Fitting a helical minibinder to MinC

A surface that mixes exposed hydrocarbon with charged groups sets a binder two chemical tasks: it must cover the nonpolar patches closely, and it must offer partners to the polar groups it shields from water. Such is the site on the probable septum site-determining protein MinC from Desulfobulbaceae, where aromatic rings lie among arginines, lysines and glutamates. The binder is a 94-residue protein with three helices. Every structure and outcome described here is computed, and none is measured.

Target sequence: MQEPFDLKGSSFTILMLSLRESNIETIATRLAKKVRQAPSFFRNAPVVLDFGHLPEPDQIDISKLLDLVREREFIPVGITNCTEDQQKQAETIDLAVLTTRGSGRVQEEKPEAKQEEKRPDTDTIKPEPEPIVHTSPAATVITEPIRSGQRIVVEQGDLIVLASVGSGAEVTAAGNIHVYGALRGRAFAGNTGNSQARIFCQQLEAELVAVAGIYLVNEKFPDSLRSQPVHIQLQTKRIRITPL

Starting binder sequence: GDDDDDEEAEKDRLGALLRYAFGGLLDFYKLARRGGYMSKKDIRKVMKKLLRAELKRNGFADKLSEAEIEAIIDMIEESAELQLEEAKEEAEAQ

The two are predicted to dock like this:
């Protein structure tokens, strides 16, 4: 019997309107200017209203703010960093109250930096390898094709895809990425700066590959390696593609 | 009429595509900034190229002006830099 639905967790990038001013007319003027710069981008855009940077959050009129946002064709879906009174007001009008800290509720993926123990002051740059390596979690395994419009982010460890990654699809991992199939979309390995991460695929048809922020676009792939089994690594600050 | 309905649906598809692309480019920007091997100028250049490729793939190659593309890239960069700065501050506060 086929189930009528599935419940699953997913991540989406949603605009967050972070307010620094309580005056609705000022917000309206500045928002109109912003929307004119990229009208197509803002059309029917879901938005979360963020009150965390207001000097006096209670001064803003939420009802007027919502009217303004809807007039500009945004779809307000929630609020965050609000007062207890604002939370209660949001609940009476069925507006979600979101938490932005470390839970990934409004972020596209898990937003947390992968610092498993250590010194937070290592946040600067890592041009040289650290002497201590923390253990990594088990690999994330996906057995179904990753299709156009899907975006997978593995925040710790490796990603293993036992299928193809389609055009317009995107896979990201802190560690290595294995695609036992065609890689047609985009792959970003070593997204935490791990220059030792590698990408493996059975057919190199990617739009772009990257390791630790160094990238190579499709137009620059060696012709002899197109559609071939390869592994991709960073060597001397350049992407190197090698046959398997 | 029917032409107006089709045009509105096309606009909605473009908006959704742009917001999807925004997420992927945001991740790319943050990755490239953490790697430290690319200047902000080069990161922006690649982001524009990727955005144009996405538009072309979906039949929207000529639907955005250069000014609109620049504005979207500016928003991505601003959002990414804020997120990177917040992550840095949280790590230092620990």
């Amino acid at each position: 019997m086929q189930e009528p639905f599935d419940l699953k967790g997913s991540s989406f990038t949603i605009l967050m309107l972070s307010l620094r001013e309580s005056n609705i007319e000022t917000i309206a003027t500045r928002l109109a200017k912003k929307v004119r710069q990229a009208p197509s981008f803002f059309r029917n855009a879901p938005v979360v209203l963020d009150f965390g940077h207001l000097p006096e959050p209670d001064q803003i009129d939420i009802s007027k703010l919502l009217d303004l946002v809807r007039e500009r064709e945004f779809i307000p879906v929630g609020i965050t960093n609000c007062t207890e009174d604002q939370q209660k007001q949001a609940e009476t009008i069925d507006l979600a109250v979101l938490t932005t800290r470390g839970s990934g509720r409004v972020q596209e993926e898990k937003p947390e930096a992968k610092q498993e123990e250590k010194r937070p002051d290592t946040d600067t740059i890592k041009p040289e390898p650290e002497p201590i390596v923390h253990t990594s979690p088990a690999a994330t395994v996906i057995t179904e094709p990753i299709r156009s419009g899907q975006r997978i982010v593995v925040e710790q460890g490796d990603l293993i895809v036992l299928a193809s990654v389609g055009s317009g699809a995107e896979v990201t991992a802190a560690g290595n990425i294995h695609v036992y199939g065609a890689l047609r979309g985009r792959a970003f390995a070593g997204n935490t700066g791990n220059s030792q991460a590698r990408i493996f695929c059975q057919q190199l048809e990617a739009e772009l590959v990257a390791v630790a922020g160094i990238y190579l676009v499709n137009e620059k792939f060696p012709d002899s390696l197109r559609s071939q089994p390869v592994h991709i690594q960073l060597q001397t600050k350049r992407i190197r593609i090698t046959p398997l | 009429g029917d032409d107006d309905d089709d045009e509105e649906a096309e606009k909605d598809r473009l908006g959704a595509l742009l917001r999807y692309a925004f997420g992927g480019l945001l991740d790319f920007y943050k990755l490239a900034r953490r790697g430290g091997y690319m200047s902000k100028k080069d990161i922006r250049k690649v982001m524009k190229k990727l955005l144009r490729a996405e538009l072309k793939r979906n039949g929207f190659a000529d639907k955005l002006s250069e000014a609109e593309i620049e504005a979207i890239i500016d928003m991505i960069e601003e959002s990414a830099e804020l997120q990177l700065e917040e992550a840095k501050e949280e790590a230092e506060a620990q």

Each step mutates the parent sequence, meaning the best design so far, and is judged against it.

The first step is Y37->E, in the loop after the binder's first helix, where the tyrosine rests on the target's I214 and K237. In our computational screen, the mutation is predicted to leave binding about unchanged. The glutamate still touches I214, though no longer K237. The aromatic ring appears dispensable, but the starting design remains the parent.

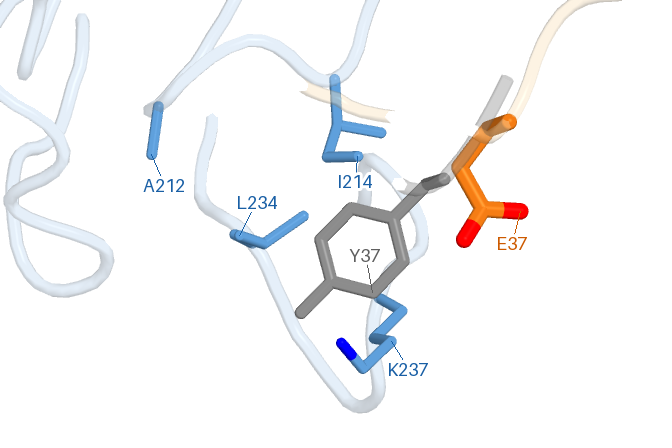
Y37->E beside the target's I214 and K237, with the old side chain gray, the new one orange and target residues blue. Dashes in these pictures mark polar contacts in a single prediction; only those that persist from model to model count as bonds in the text.

Next comes F22->I + Q94->W. F22, in helix 1, lies against the target's F41, while Q94, at the end of the chain, has no lasting contact. Predicted binding suffers greatly, and the pair is dropped. The model cannot place this binder reliably, so its contacts are unknown. A branched aliphatic side chain may be a poor substitute for a ring against F41, although the tryptophan cannot be ruled out as a cause.

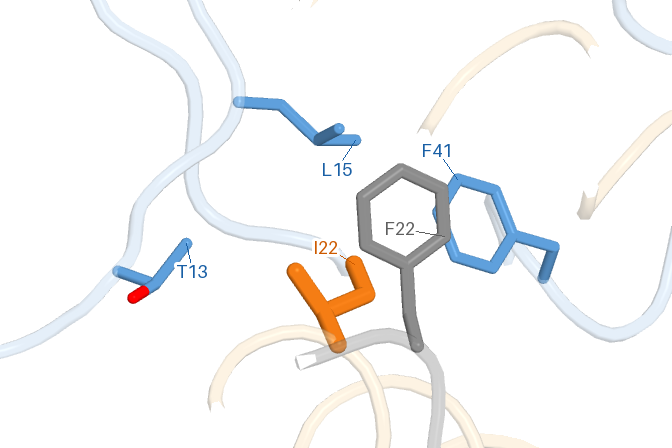
F22->I with the target's T13, L15 and F41.

In M38->W + E68->D, the binder's loop methionine starts out against the target's G213 and Y215, and its helix 3 glutamate against the target's P39. With both mutations in place, the binder is predicted to underperform the parent sequence, which stays. Again no dependable binding arrangement emerges. The bulk of tryptophan or the shorter reach of aspartate could be responsible.

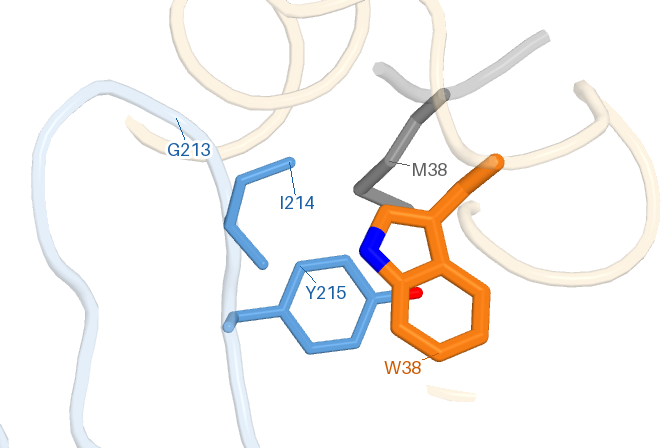
M38->W with the target's G213, I214 and Y215.

R19->I replaces a helix 1 arginine that hydrogen-bonds to the backbone of the target's F41 and R43 and leans on F41, A45 and P46. The mutation is predicted to weaken binding and is not kept. The modelled complex is too uncertain to read, but an isoleucine side chain cannot donate hydrogen bonds, and that is a likely cost.

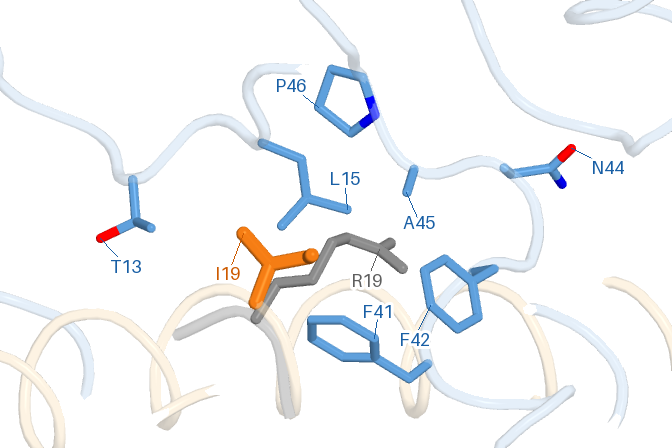
R19->I among the target's F41, F42, N44, A45 and P46.

G23->V adds a side chain to helix 1 where glycine only grazes the target's T13 and R151. Predicted binding improves, and this design becomes the parent sequence. The valine fits against both residues, probably filling space that glycine leaves empty. Nearby, the binder's Y20 gains a hydrogen bond to the backbone of the target's Q150, and the binder's R19 trades contact with P46 for contact with L15 on the target.

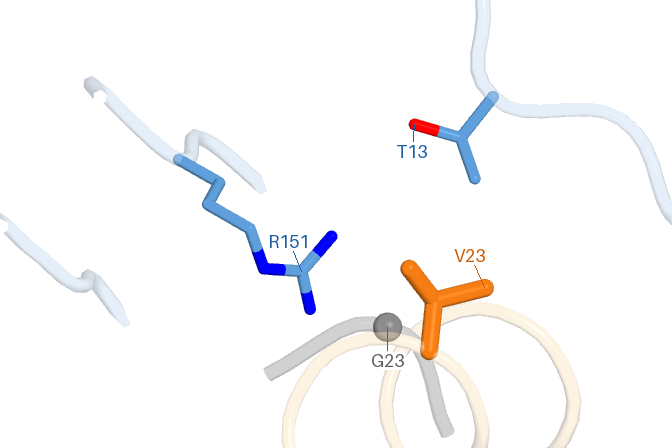
G23->V with the target's T13 and R151.

The next step is L31->M + E54->D. The leucine, in helix 1, touches the target's F188, N191 and G213. The glutamate, in helix 2, forms a salt bridge with the target's R186 but lies near the like charge of its E207. The new binder is predicted to outperform the parent sequence, and both mutations are carried forward. Each new residue keeps the same partners, and the binder's K49 picks up contact with the target's V217. These contacts do not clearly explain the gain or show which mutation supplies it.

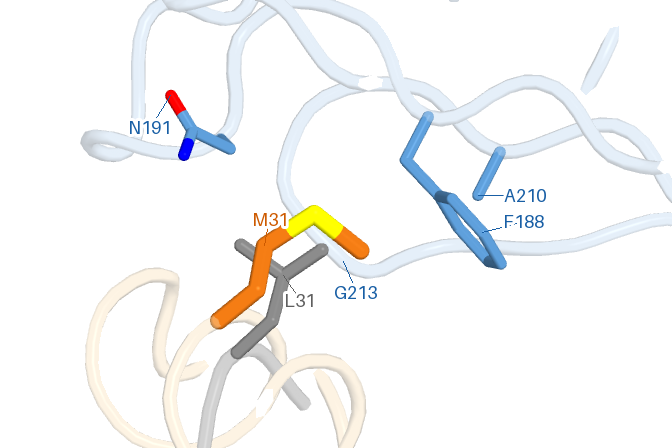
L31->M with the target's F188, N191 and G213.

G1->S alters the binder's first residue, which has no persistent contact with the target. The computation predicts essentially unchanged binding, and the parent stands. Serine finds no partner either, as is reasonable for a chain end outside the interface.

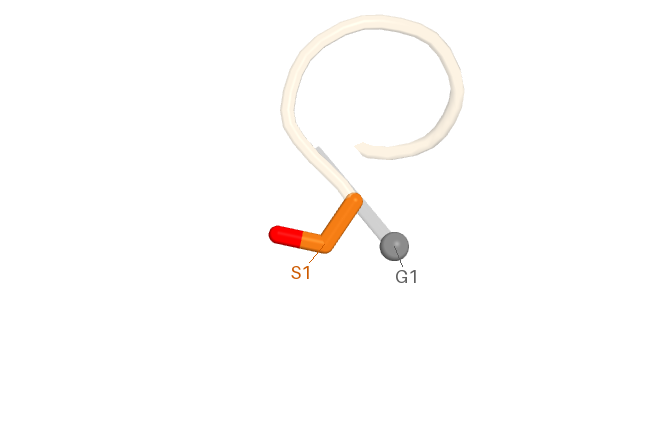
G1->S, with no target residue near enough to be drawn.

L18->Q + V23->T makes two helix 1 positions more polar. L18 rests on the target's S40 and F41, and V23 on its T13 and R151. Predicted binding suffers, so neither mutation is kept. Glutamine stays against F41 and hydrogen-bonds to S40, but threonine loses R151, and the binder's Y20 loses its bond to the target's Q150. A new hydrogen bond need not repay the cost of stripping water from polar groups, which may be the difficulty at either position.

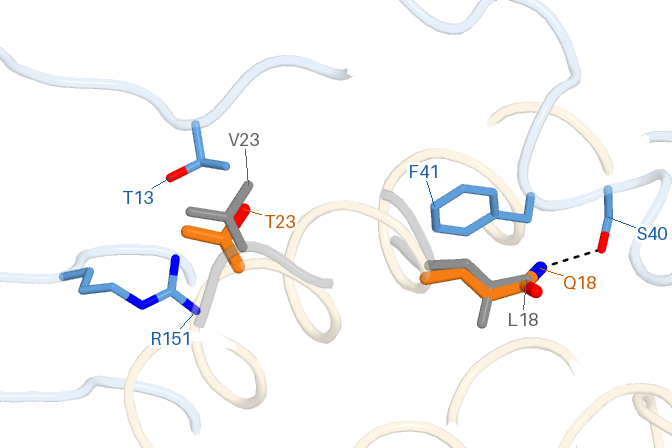
L18->Q + V23->T with the target's T13, S40, F41 and R151.

R19->I + E78->I combines removal of the binder arginine that bonds to the target's F41 and R43 backbone with removal of a helix 3 salt bridge to the target's K34. This binder is predicted to fall far short of the parent sequence and is discarded. I19 nestles against the target's T13, I14, L15 and A45 without the hydrogen bonds, and I78 scarcely reaches K34. As with R19->I alone, nonpolar contact seems unable to replace the arginine's bonds. The lost salt bridge may add to the damage.

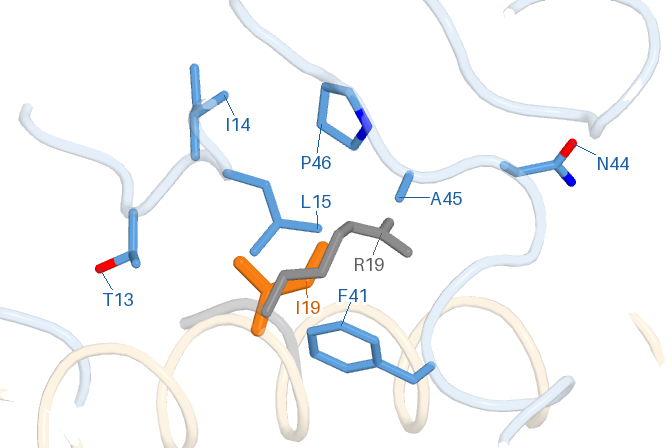
R19->I with the target's T13, I14, L15, F41 and A45.

D12->E + E68->V changes two acidic residues. D12, in helix 1, forms a salt bridge with the target's R43 and a hydrogen bond with its N44. E68 now lies along the target's A38, P39 and S40, hydrogen-bonding to both the backbone and side chain of S40. The pair is predicted to weaken binding severely and is set aside. E12 hardly meets its former partners, and V68 retains only A38. The binder's K11 and I72 also lose the target's R43 and F41, respectively. Polar anchors vanish from two helices at once, and either loss could matter.

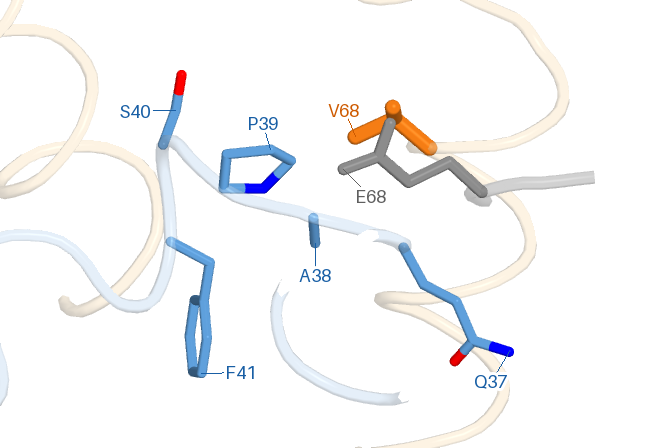
E68->V beside the target's A38, P39 and S40.

In A32->S + E68->D, the helix 1 alanine only brushes the target's G213, whereas the glutamate holds its S40. Predicted binding suffers greatly, and the parent is retained. S32 is as marginal a contact as the alanine, but D68 has no stable contact at all, and the binder's I72 again leaves the target's F41. Aspartate keeps the charge yet is one methylene shorter, so lost reach is a plausible explanation, though the serine may contribute.

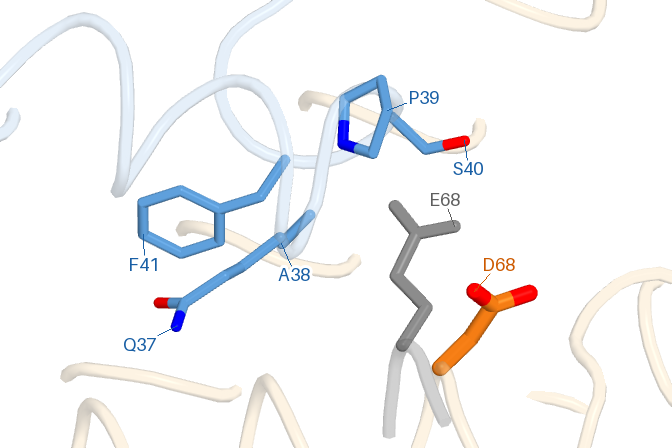
E68->D beside the target's A38, P39 and S40.

E68->K changes only this glutamate, with its contacts along the target's A38 to S40. With lysine in place, the binder is predicted to underperform the parent sequence, and glutamate stays. K68 touches only P39. Lysine has length but cannot accept a hydrogen bond from a backbone NH. Together with the valine and aspartate variants, this suggests that the position needs both reach and an acceptor.

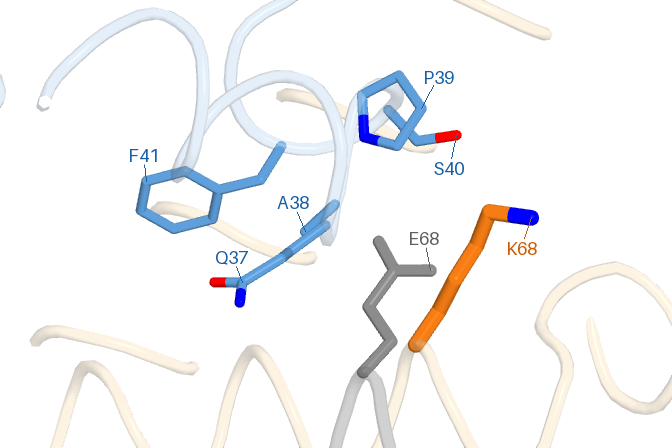
E68->K beside the target's A38, P39 and S40.

D12->P + L50->H follows. The aspartate pairs with the target's R43 and N44. The leucine, in helix 2, lies against the target's R186 and L208 and hydrogen-bonds to R186 through its own backbone. The mutations are predicted to weaken binding and are not adopted. P12 loses contact, H50 keeps only L208, and the binder's E8, K11 and R19 all lose interactions with the target's R43. Proline removes a charge and may distort the helix, although the histidine could share the blame.

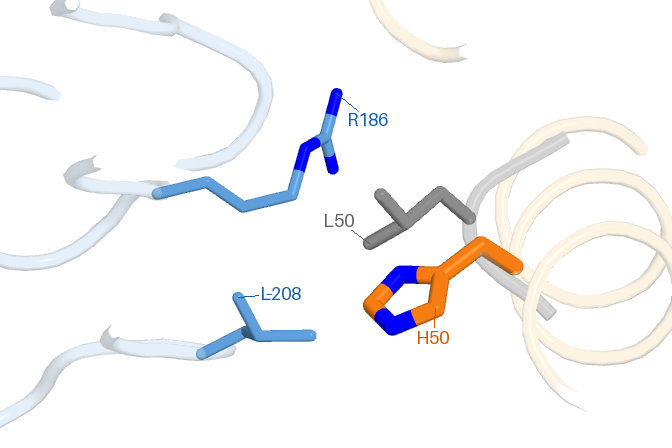
L50->H with the target's R186 and L208.

In G15->A + M38->S, the helix 1 glycine is barely within reach of the target's S40 and F41, and the loop methionine rests on its Y215. Predicted binding improves, and both mutations enter the parent sequence. A15 makes only light contact, while S38 stays against Y215 and adds a hydrogen bond to it. The binder's F28, A32 and V46 gain contact with the target's L208, Y215 and V217, respectively, though some contacts elsewhere lapse. A smaller residue at 38 may let the binder settle closer, and alanine may stabilize the helix; the two effects are not separated.

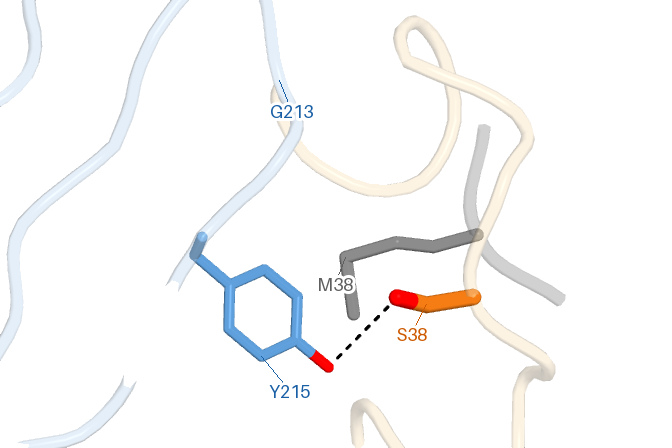
M38->S with the target's G213 and Y215.

F22->D + D42->L replaces the binder ring that meets the target's F41, along with a helix 2 aspartate at the fringe of the target's Y215. The binder is predicted to perform far below the parent sequence, which is kept. No trustworthy complex results. Burying a carboxylate against F41 would be costly, and both variants lacking F22 fare very poorly, but each carries a second mutation.

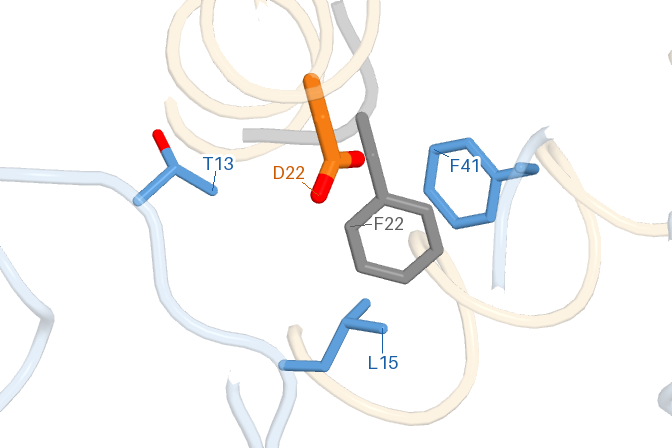
F22->D with the target's T13, L15 and F41.

E8->D shortens a helix 1 side chain that forms a salt bridge with the target's R43. Binding is predicted to be about the same, so the parent is unchanged. Aspartate preserves the bridge, although a distant one between the binder's E86 and the target's R20 lapses. Position 8 apparently tolerates either length of acid.

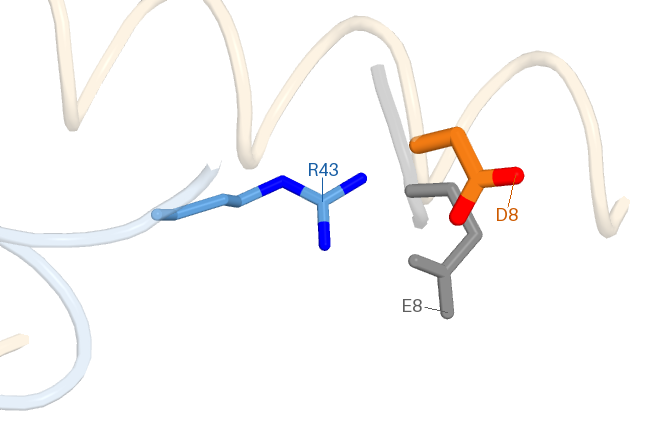
E8->D with the target's R43.

A67->L + E90->Y enlarges two helix 3 residues, neither in regular contact with the target. Predicted binding is largely unaffected, and the pair is not carried forward. Neither new side chain finds a steady partner, so the added bulk probably buries little target surface.

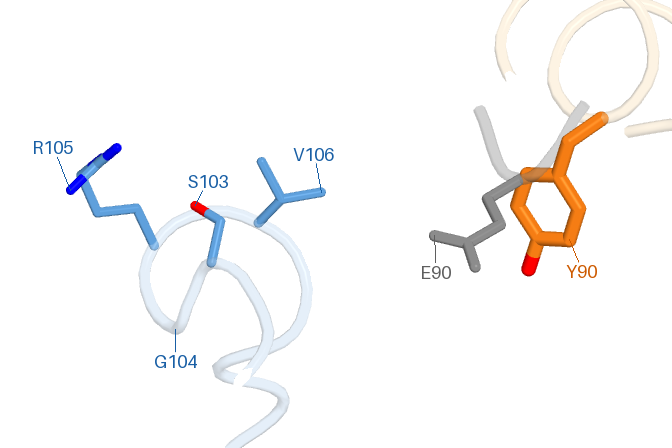
E90->Y with the target's S103, G104, R105 and V106.

G35->A + Y37->E acts where helix 1 ends. The glycine skims the target's A212 and G213, and the tyrosine rests on its I214 and K237. With these mutations, the binder is predicted to outperform the parent sequence, and both are kept. A35 sits against G213, while E37 retains both of the tyrosine's partners and forms a salt bridge with K237. Y37->E alone was neutral in the starting design and lacked that bridge, so the gain may come from the alanine, from a better-placed glutamate in this parent, or from both.

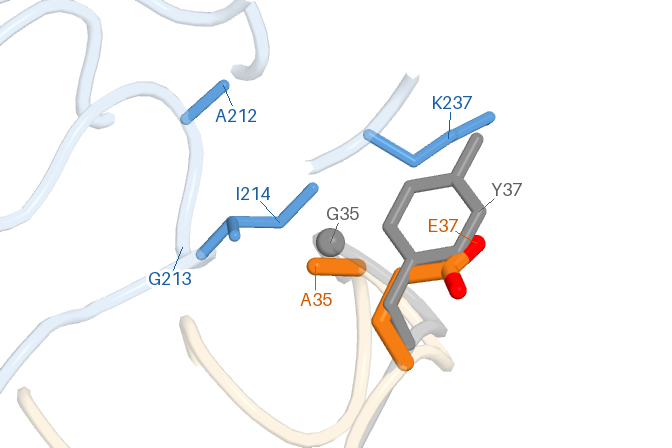
G35->A + Y37->E with the target's A212, G213, I214 and K237.

This design is the best overall. It carries G15->A + G23->V + L31->M + G35->A + Y37->E + M38->S + E54->D, is predicted to bind far better than the starting design, and has a confidently modelled interface.

Final binder sequence: GDDDDDEEAEKDRLAALLRYAFVGLLDFYKMARRAGESSKKDIRKVMKKLLRADLKRNGFADKLSEAEIEAIIDMIEESAELQLEEAKEEAEAQ

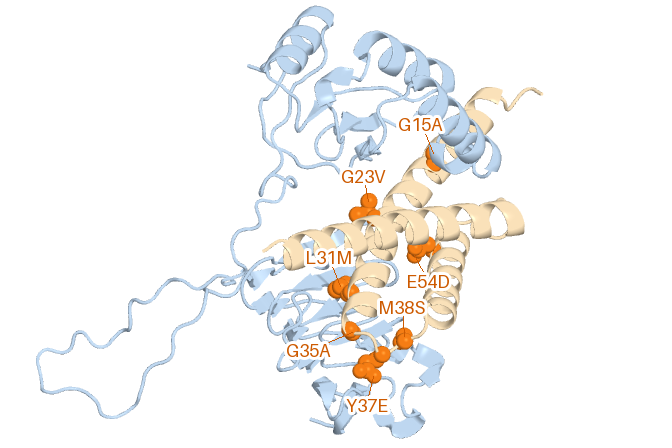
The whole final complex, with the target pale blue, the binder pale orange and the side chains that differ from the start as orange spheres.

The predictions favor a binder that covers the target's F41 with nonpolar side chains, here L18, F22, I72 and M75, and secures the polar groups around it. The clearest requirements, supported by single mutations, are arginine at binder position 19 for the target's backbone at F41 and R43, glutamate at 68 for its S40, and a compact nonpolar residue such as valine at 23 for its T13 and R151. Aspartate at 12 and either acid at 8 complement the target's R43.

Across the target's strands, the favored design sets F28 and M31 against F188, and F28, A32 and V46 against Y215. It uses alanine at 35 beside the target's G213 and serine at 38 to bond with Y215. Acids at binder positions 37, 54 and 78 meet the target's K237, R186 and K34. Where these choices were changed in pairs, their individual worth remains uncertain.

The predictions argue against exchanging polar anchors for hydrocarbon, or shortening or reversing the charge of E68. More tentatively, they disfavor removing F22, replacing D12, placing tryptophan at 38 or making positions 18 and 23 polar. Mutations away from the interface offer no predicted benefit in these steps.